User: How does a nanobody grip a helical surface crowded with charge? The target is a bacterial CRM domain-containing protein, and the site mixes glutamates, lysines and arginines with little exposed hydrocarbon.
Target: MTQLKGFQRKYLRELAHSLKPVVSIGQKGITDAVIRTIDEALDTHELIKLKLLAFKEKDQKKEIIERIEVENKCEVAGTIGHTAILFRQHQDPEKRKITLP
Starting nanobody: EVQLVESGGGVVQPGGSLRLSCAASGSIFSVYILAWYRQAPGKQRELVALILPGGRTSSADSVKGRFTISRVNAKDTVYLQMNSLRPEDTALYYCYMQRSRSGRYDDYWGQGTLVTVSS

This is the structural model for those sequences.
């Protein structure tokens, strides 16, 4: 959706390597509470990890990620196993913590 | 200027069906993500269904198997077919379009069409 370049995605994945997931998305999928948690975490950190615990099929993971990208207006930098790495740059330049290469 | 006009809302009995339509003007419809959201009285607006430019769809668990989103790009129209309606589906339903360009999000909302499911 939003157009992070490949080297920017790689940079974000490397930066996220040591992060702990902020939320796990279980069998109930995307709830209002999950959306709010993701929104707050993106506002605070700009770069976060999610766990996609209950989704074995690749298409199910893709569907969940696509919904989050739409709902939270964020971008996926990548998926590694059962985690997804999300990025949303803060709109206020003074509050930005991450500079994209 | 992009404008979204919803239609098709109304009053229906439980178990009934409605088809919502949303027509867009003023932009290239085919490049947008399209969605329907709803807001029941006293609740937050929630995603009901979305459809990507390539045709891939997704819907909320609460409506899976009952609601189907579709798009006809030649008519600049997105639809929501609602079957097996329940009282908890009563809400104002909004058409929504989103496009991301260079880290910027363009989105547009319709004014909403009311669906009431009541005996």
């Amino acid at each position: 959706m939003t157009q992070l370049k490949g080297f920017q995605r790689k940079y974000l994945r490397e930066l996220a390597h040591s992060l702990k997931p902020v939320v796990s998305i279980g069998q109930k999928g995307i709830t209002d509470a999950v959306i709010r948690t993701i929104d707050e975490a993106l506002d605070t950190h700009e770069l976060i990890k999610l766990k996609l615990l209950a989704f074995k099929e690749k298409d199910q993971k893709k569907e969940i990620i696509e919904r989050i990208e739409v709902e939270n207006k964020c971008e996926v930098a990548g998926t590694i196993g059962h985690t997804a790495i999300l990025f949303r740059q803060h709109q206020d330049p003074e509050k930005r913590k991450i500079t994209l290469p | 200027e992009v404008q979204l006009v919803e239609s098709g809302g109304g009053v229906v009995q439980p178990g009934g069906s409605l088809r919502l339509s949303c027509a867009a003007s003023g932009s290239i419809f085919s490049v947008y993500i399209l969605a329907w959201y709803r807001q029941a009285p006293g609740k937050q607006r929630e995603l009901v269904a979305l459809i990507l430019p390539g045709g891939r769809t997704s819907s909320a668990d609460s409506v899976k198997g009952r609601f189907t989103i579709s798009r006809v790009n030649a008519k600049d129209t997105v639809y929501l077919q609602m079957n097996s309606l329940r009282p908890e589906d009563t809400a104002l339903y909004y058409c929504y379009m989103q496009r991301s360009r260079s880290g910027r999000y363009d989105d547009y909302w319709g004014q909403g069409t009311l669906v009431t499911v009541s005996s």

Expert: It has to pair charges while covering the nonpolar surface available. Here, CDR2 lies along the target helix bearing Glu63, Glu66, Arg67 and Val70, while CDR3 reaches Lys73 and Cys74 just beyond it. All structures and outcomes here are computed by a prediction model, with no experimental measurement. Numbering is sequential along each chain, not by an antibody scheme.

User: What do I33P in CDR1 and L50F in CDR2 do?

Expert: Together they are predicted to weaken binding greatly, leaving no reliable placement on the target. Ile33 touches the target's Met1 and Val70, and Leu50 rests against Arg67 and Val70. Proline may distort the backbone, or phenylalanine may crowd this patch.

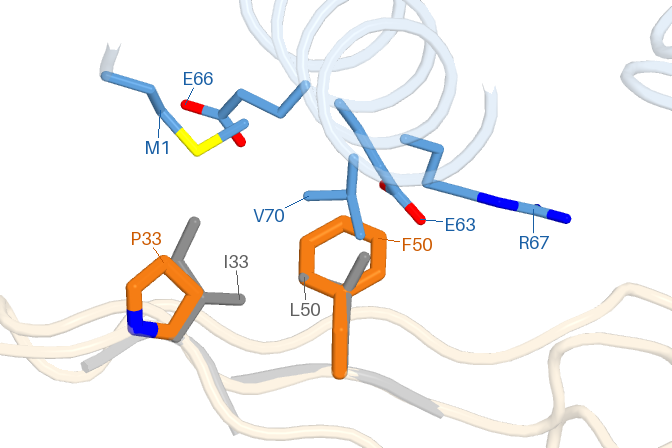
L50F and I33P overlaid on the earlier pose near Met1, Arg67 and Val70, with old side chains gray, new ones orange and target residues blue. Here and below, any dashes link polar atoms that lie close in one sampled model; the description keeps to bonds found in a majority of the models.

User: What about R56D in CDR2 with Q98V in CDR3?

Expert: The calculation strongly disfavors the pair, and the pose becomes uncertain. Arg56 forms a salt bridge with the target's Glu66, which aspartate would probably repel. Valine lacks the amide with which Gln98 hydrogen-bonds to the target's Val70 backbone. Either loss could matter.

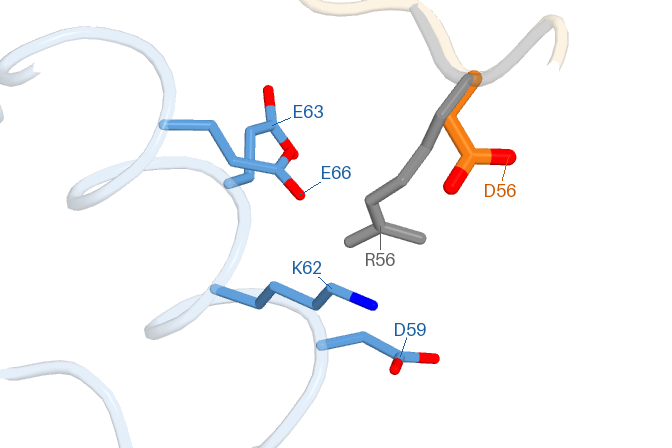
R56D overlaid on the earlier pose near Lys62 and Glu66.

User: And D107P alone, in CDR3?

Expert: It is far inferior by the score, with no dependable docking. Asp107 pairs with the target's Lys73. Proline removes that charge and restricts the backbone, and both may contribute.

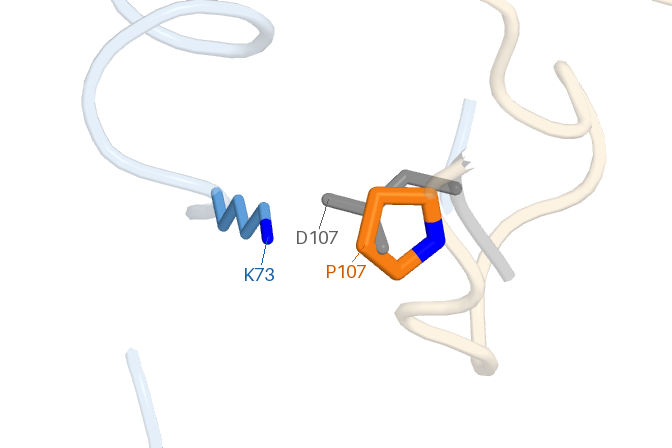
D107P overlaid on the earlier pose beside Lys73.

User: How does I33V fare with S58T and S59D in CDR2?

Expert: The combination is predicted to diminish binding sharply, and no clear arrangement emerges. Ile33 covers the target's Met1 and Val70, Ser58 touches Glu63, and Ser59's backbone hydrogen-bonds to Arg67. An acid near Glu63 could be costly, but the effects cannot be separated.

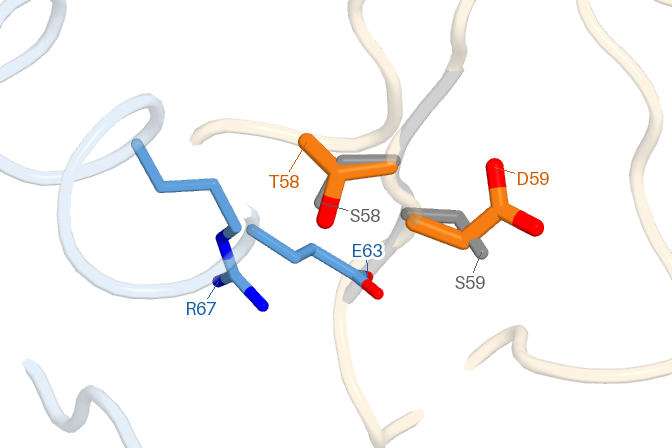
S58T and S59D overlaid on the earlier pose near Glu63 and Arg67.

User: Suppose CDR3 takes Y96N and D107S?

Expert: This candidate is heavily disfavored by the calculation and cannot be positioned reliably. Tyr96 only grazes the target's Val70 and Lys73, whereas Asp107 supplies a salt bridge to Lys73. Losing that charge is a plausible cause, though the tyrosine may also support the loop.

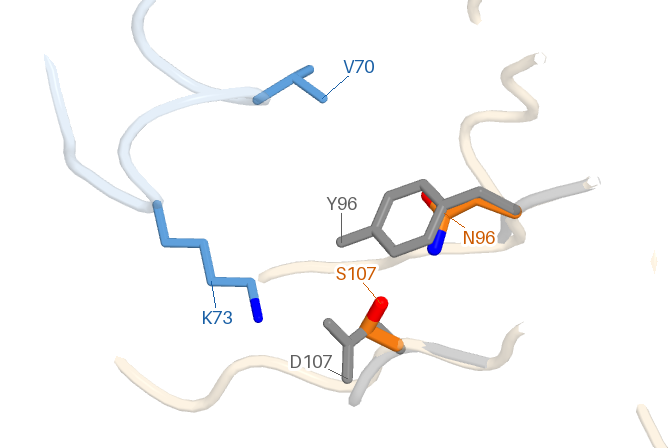
D107S and Y96N overlaid on the earlier pose near Val70 and Lys73.

User: What happens with S100R in CDR3?

Expert: It is predicted to strengthen binding and joins the working design. Serine touches the target's Thr2, while arginine lies against Met1 and Gln3. Its longer side chain probably covers more of the target's N-terminus.

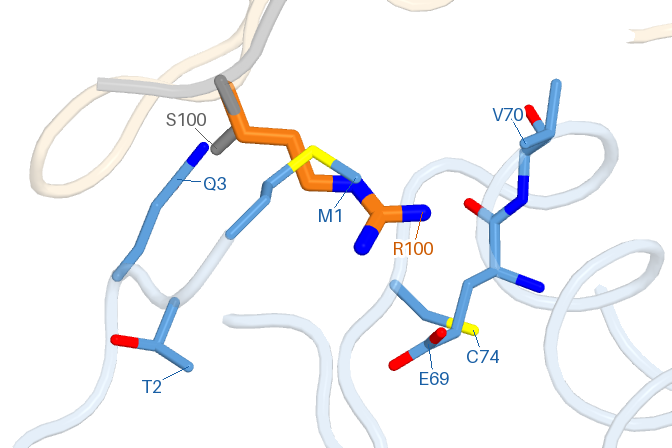
S100R near Met1, Thr2 and Gln3.

User: And Y105K with D107H, both in CDR3?

Expert: They are predicted to weaken binding severely, leaving the pose unresolved. Tyr105 leans on the target's Lys73 and hydrogen-bonds to the backbone of Lys73 and Cys74. Replacing it with a positive charge while removing Asp107's acid probably makes this region inhospitable to Lys73.

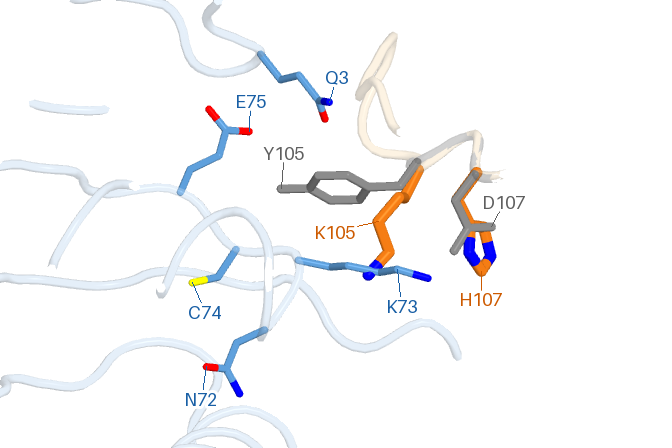
Y105K and D107H overlaid on the earlier pose near Lys73 and Cys74.

User: What does I33L do in CDR1?

Expert: It is inferior by the score. Leucine keeps the contact with the target's Val70 but loses Met1, and the binder's Leu52 separates from Glu66. The two side chains are isomers, so the position of the branch may affect how neighboring residues settle.

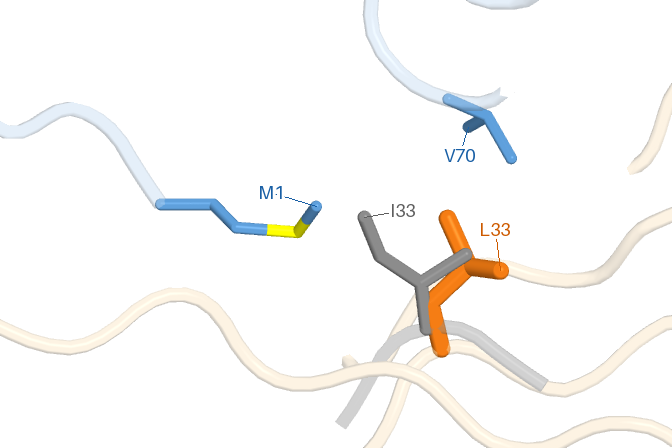
I33L beside Met1 and Val70.

User: How about I33V and S58A, with S102N in CDR3?

Expert: The calculation favors this set, and all three are carried forward. Val33 keeps the target's Val70 and loses Met1, so that contact seems dispensable. Ala58 still touches Glu63 and Arg67, without serine's hydrogen bond to Glu63. Asn102 gives up a faint brush with Gln3. These contacts do not explain the gain, and no single change can be credited.

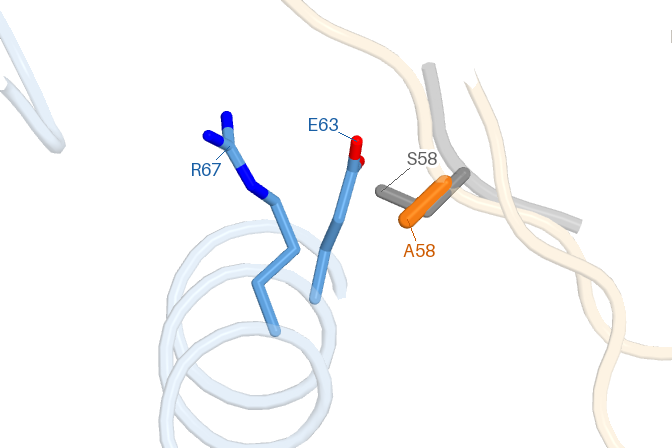
S58A beside Glu63 and Arg67.

User: What of L52F in CDR2 with Y105H and D107L?

Expert: The candidate is far inferior by the score, with no trustworthy placement. Leu52 sits against the target's Glu66, where a ring may fit poorly. Meanwhile, Lys73 loses both its tyrosine neighbor and its acidic partner.

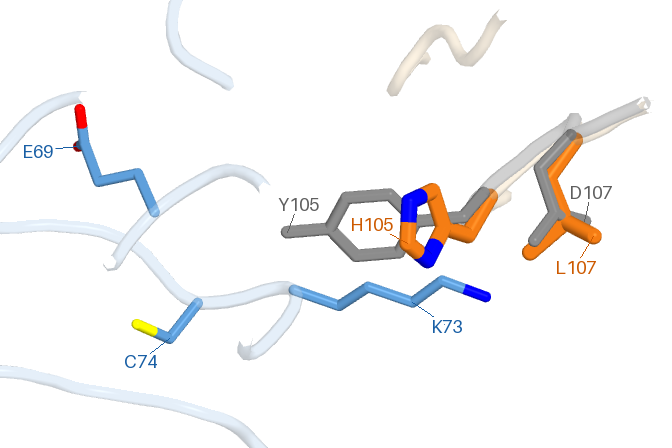
Y105H and D107L overlaid on the earlier pose near Lys73 and Cys74.

User: And R100A by itself?

Expert: It is predicted to diminish binding greatly, and the docking becomes doubtful. In the working design, Arg100 now lies against the target's Glu75, which suggests that its reach and charge help. The starting design docks with serine here, however, so lost contact may not be the whole explanation.

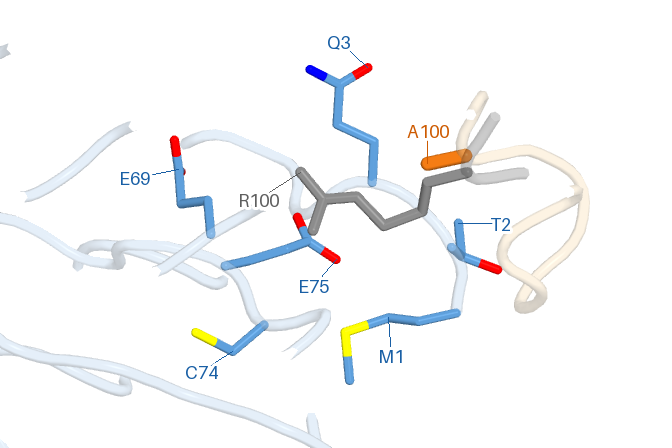
R100A near Met1, Gln3 and Glu75.

User: What if CDR3 takes G103P, Y105F and D107E?

Expert: Predicted binding is essentially unchanged, so the working design stays. Phe105 still lies against the target's Lys73, without tyrosine's backbone hydrogen bonds, and Glu107 preserves the salt bridge. Pro103 skims the target's Gln89, Gln91 and Arg96, where glycine has no lasting contact. In this combination, a ring and an acid appear sufficient around Lys73.

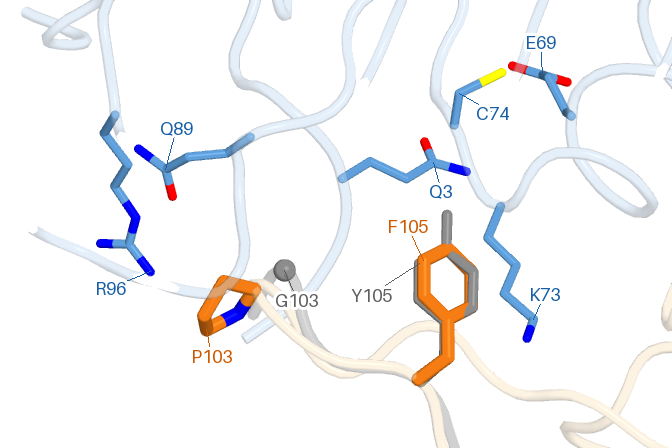
Y105F and G103P near Lys73, Cys74, Gln89 and Arg96.

User: How do Q98N and Y105H fare?

Expert: The calculation strongly disfavors them and settles on no firm pose. Asparagine is one carbon shorter than Gln98 and may miss the target's Val70 backbone. Histidine's smaller, more polar ring may replace Tyr105 poorly against Lys73.

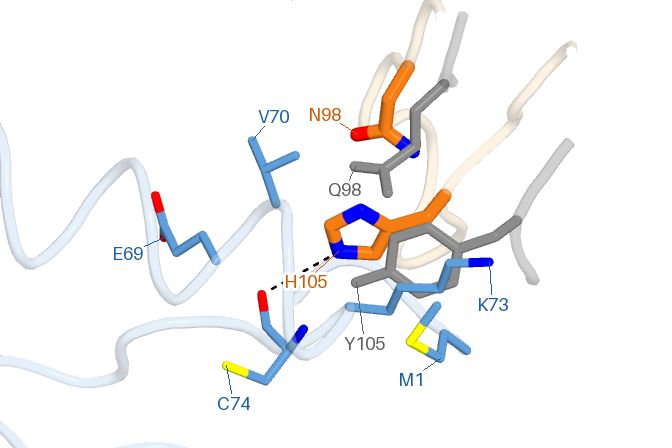
Y105H and Q98N near Val70, Lys73 and Cys74.

User: And R100P with Y105F?

Expert: Binding is predicted to weaken greatly, with the placement uncertain. Arg100's contact with the target's Glu75 is at stake, as are Tyr105's bonds to Lys73 and Cys74. Phe105 is tolerated in another combination, while R100A alone is costly, so suspicion falls mainly on position 100.

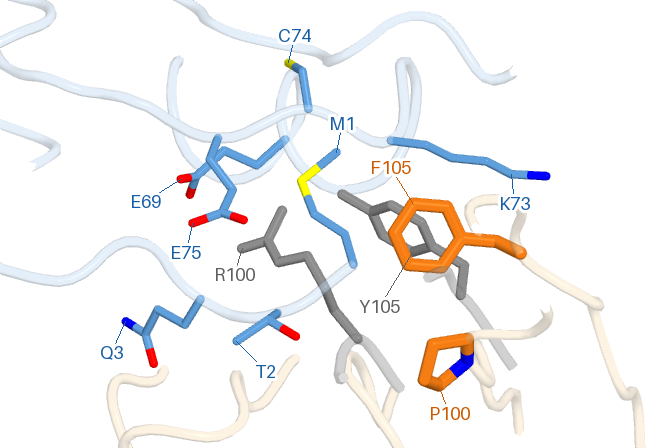
Y105F and R100P near Lys73, Cys74 and Glu75.

User: What comes of L52G, Q98Y and N102S?

Expert: The set is inferior by the score. Gly52 keeps little of leucine's contact with the target's Glu66, and Ser102 merely brushes Thr2. Tyr98 touches Val70 and Lys73 but lacks glutamine's hydrogen bond. The binder's Leu50 gains Glu66, and Tyr96 and Arg100 gain hydrogen bonds to Lys73, while Tyr105's hydrogen bonds and Asp107's salt bridge disappear. The new contacts apparently do not repay the losses.

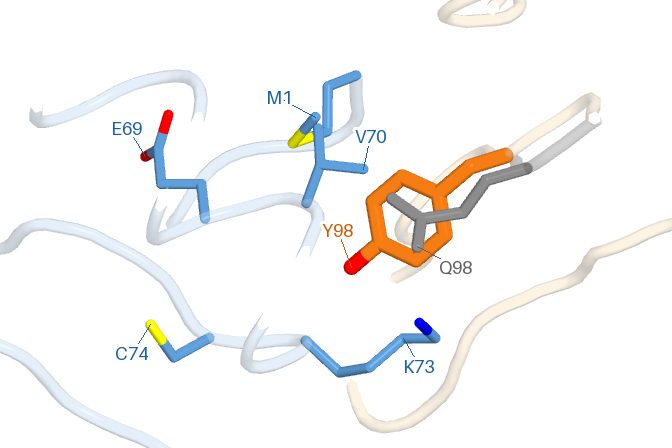
Q98Y near Val70 and Lys73.

User: What about R56V alone?

Expert: It is predicted to diminish binding sharply, and no convincing complex forms. Arg56 touches the target's Lys62 and Glu66, pairing with the latter. Valine removes the like-charge encounter with Lys62, but the salt bridge and long side chain seem to be worth much more.

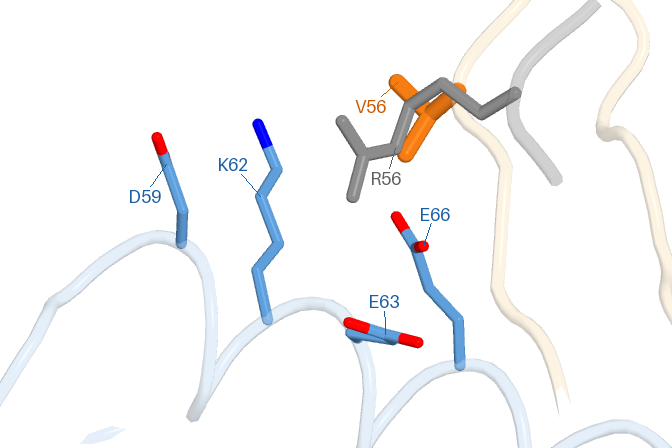
R56V near Lys62 and Glu66.

User: And Q98M, N102S and Y105E together?

Expert: They are heavily disfavored by the calculation, with an indeterminate pose. Methionine cannot donate Gln98's hydrogen bond to the target's Val70. Glutamate might attract Lys73, but it removes Tyr105's ring and sits near other acids. Asn102 has no stable contact to lose.

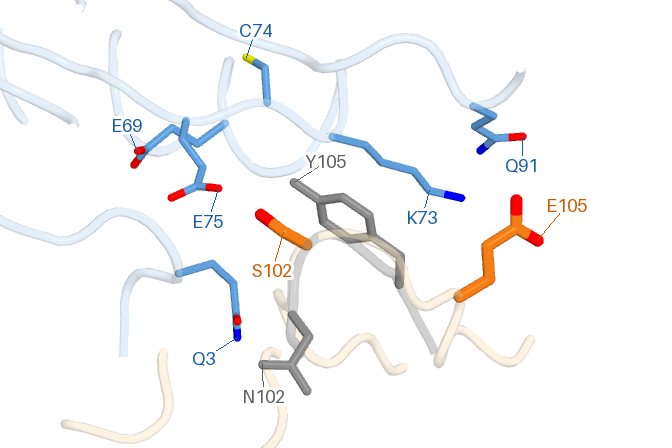
N102S and Y105E overlaid on the earlier pose near Glu69, Lys73 and Glu75.

User: What do I28D and V31S do in CDR1?

Expert: They are predicted to boost binding, and both enter the working design. Neither position has a lasting target contact before or after, so contacts do not explain the result. Polar side chains may suit an exposed loop better than hydrophobic ones.

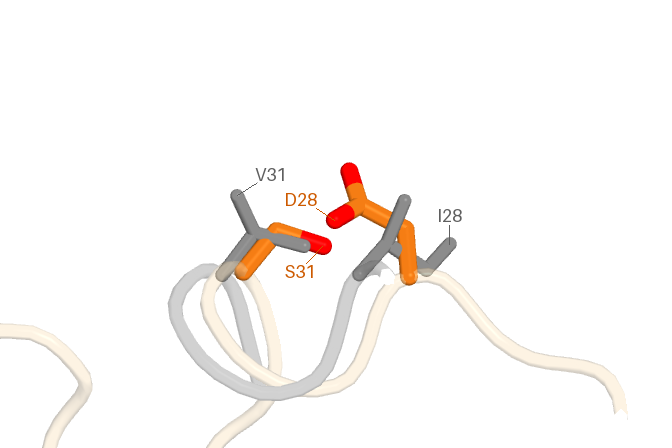
I28D and V31S, with no target residue close enough to be drawn.

User: How about S59T with R101V and D107E in CDR3?

Expert: The candidate is about level by the score and is not carried forward. Thr59 keeps the backbone hydrogen bond that Ser59 now makes to the target's Glu63. Glu107 retains the Lys73 salt bridge, and Val101 gives up a slight touch on Met1. Elsewhere, Tyr105 loses its bond to Cys74, and the binder's Glu46 approaches the like-charged target Asp32.

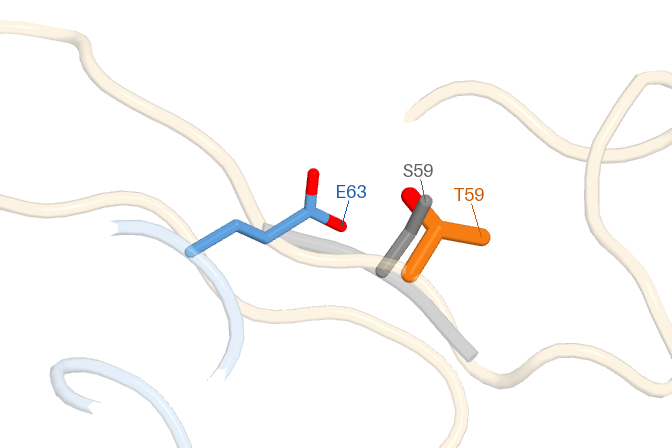
S59T beside Glu63.

User: Which design comes out best overall?

Expert: The one carrying I28D, V31S, I33V, S58A, S100R and S102N. It is far superior to the start by the score, though confidence in its predicted interface is only moderate.
Final nanobody: EVQLVESGGGVVQPGGSLRLSCAASGSDFSSYVLAWYRQAPGKQRELVALILPGGRTASADSVKGRFTISRVNAKDTVYLQMNSLRPEDTALYYCYMQRRRNGRYDDYWGQGTLVTVSS

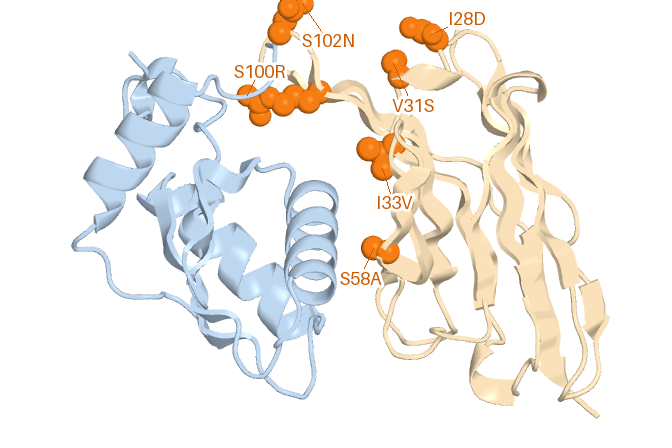
The final complex, with the target pale blue, the binder pale orange and side chains that differ from the start as orange spheres.

User: So what does this target want from a binder?

Expert: The predictions favor complementary charges around a small hydrophobic patch. The binder's Arg56 pairs with the target's Glu66, Arg100 with Glu75, and an acid at 107, either aspartate or glutamate, with Lys73. Single changes support all three positions. Framework Lys64 also pairs with Glu63, though no candidate tests it.

Between those charges, the predictions favor valine or isoleucine at 33 against the target's Val70, with the binder's Leu47, Leu50 and Leu52 along the helix. They also favor Gln98 bonding to Val70's backbone, tyrosine or possibly phenylalanine at 105 against Lys73, a small residue at 58, and polar residues at 28 and 31, although that evidence comes from combined changes.

They argue against shortening either arginine, removing the acid at 107, or placing leucine at 33. Proline at 33, 100 or 107 and charged residues at 105 appear only in strongly disfavored candidates.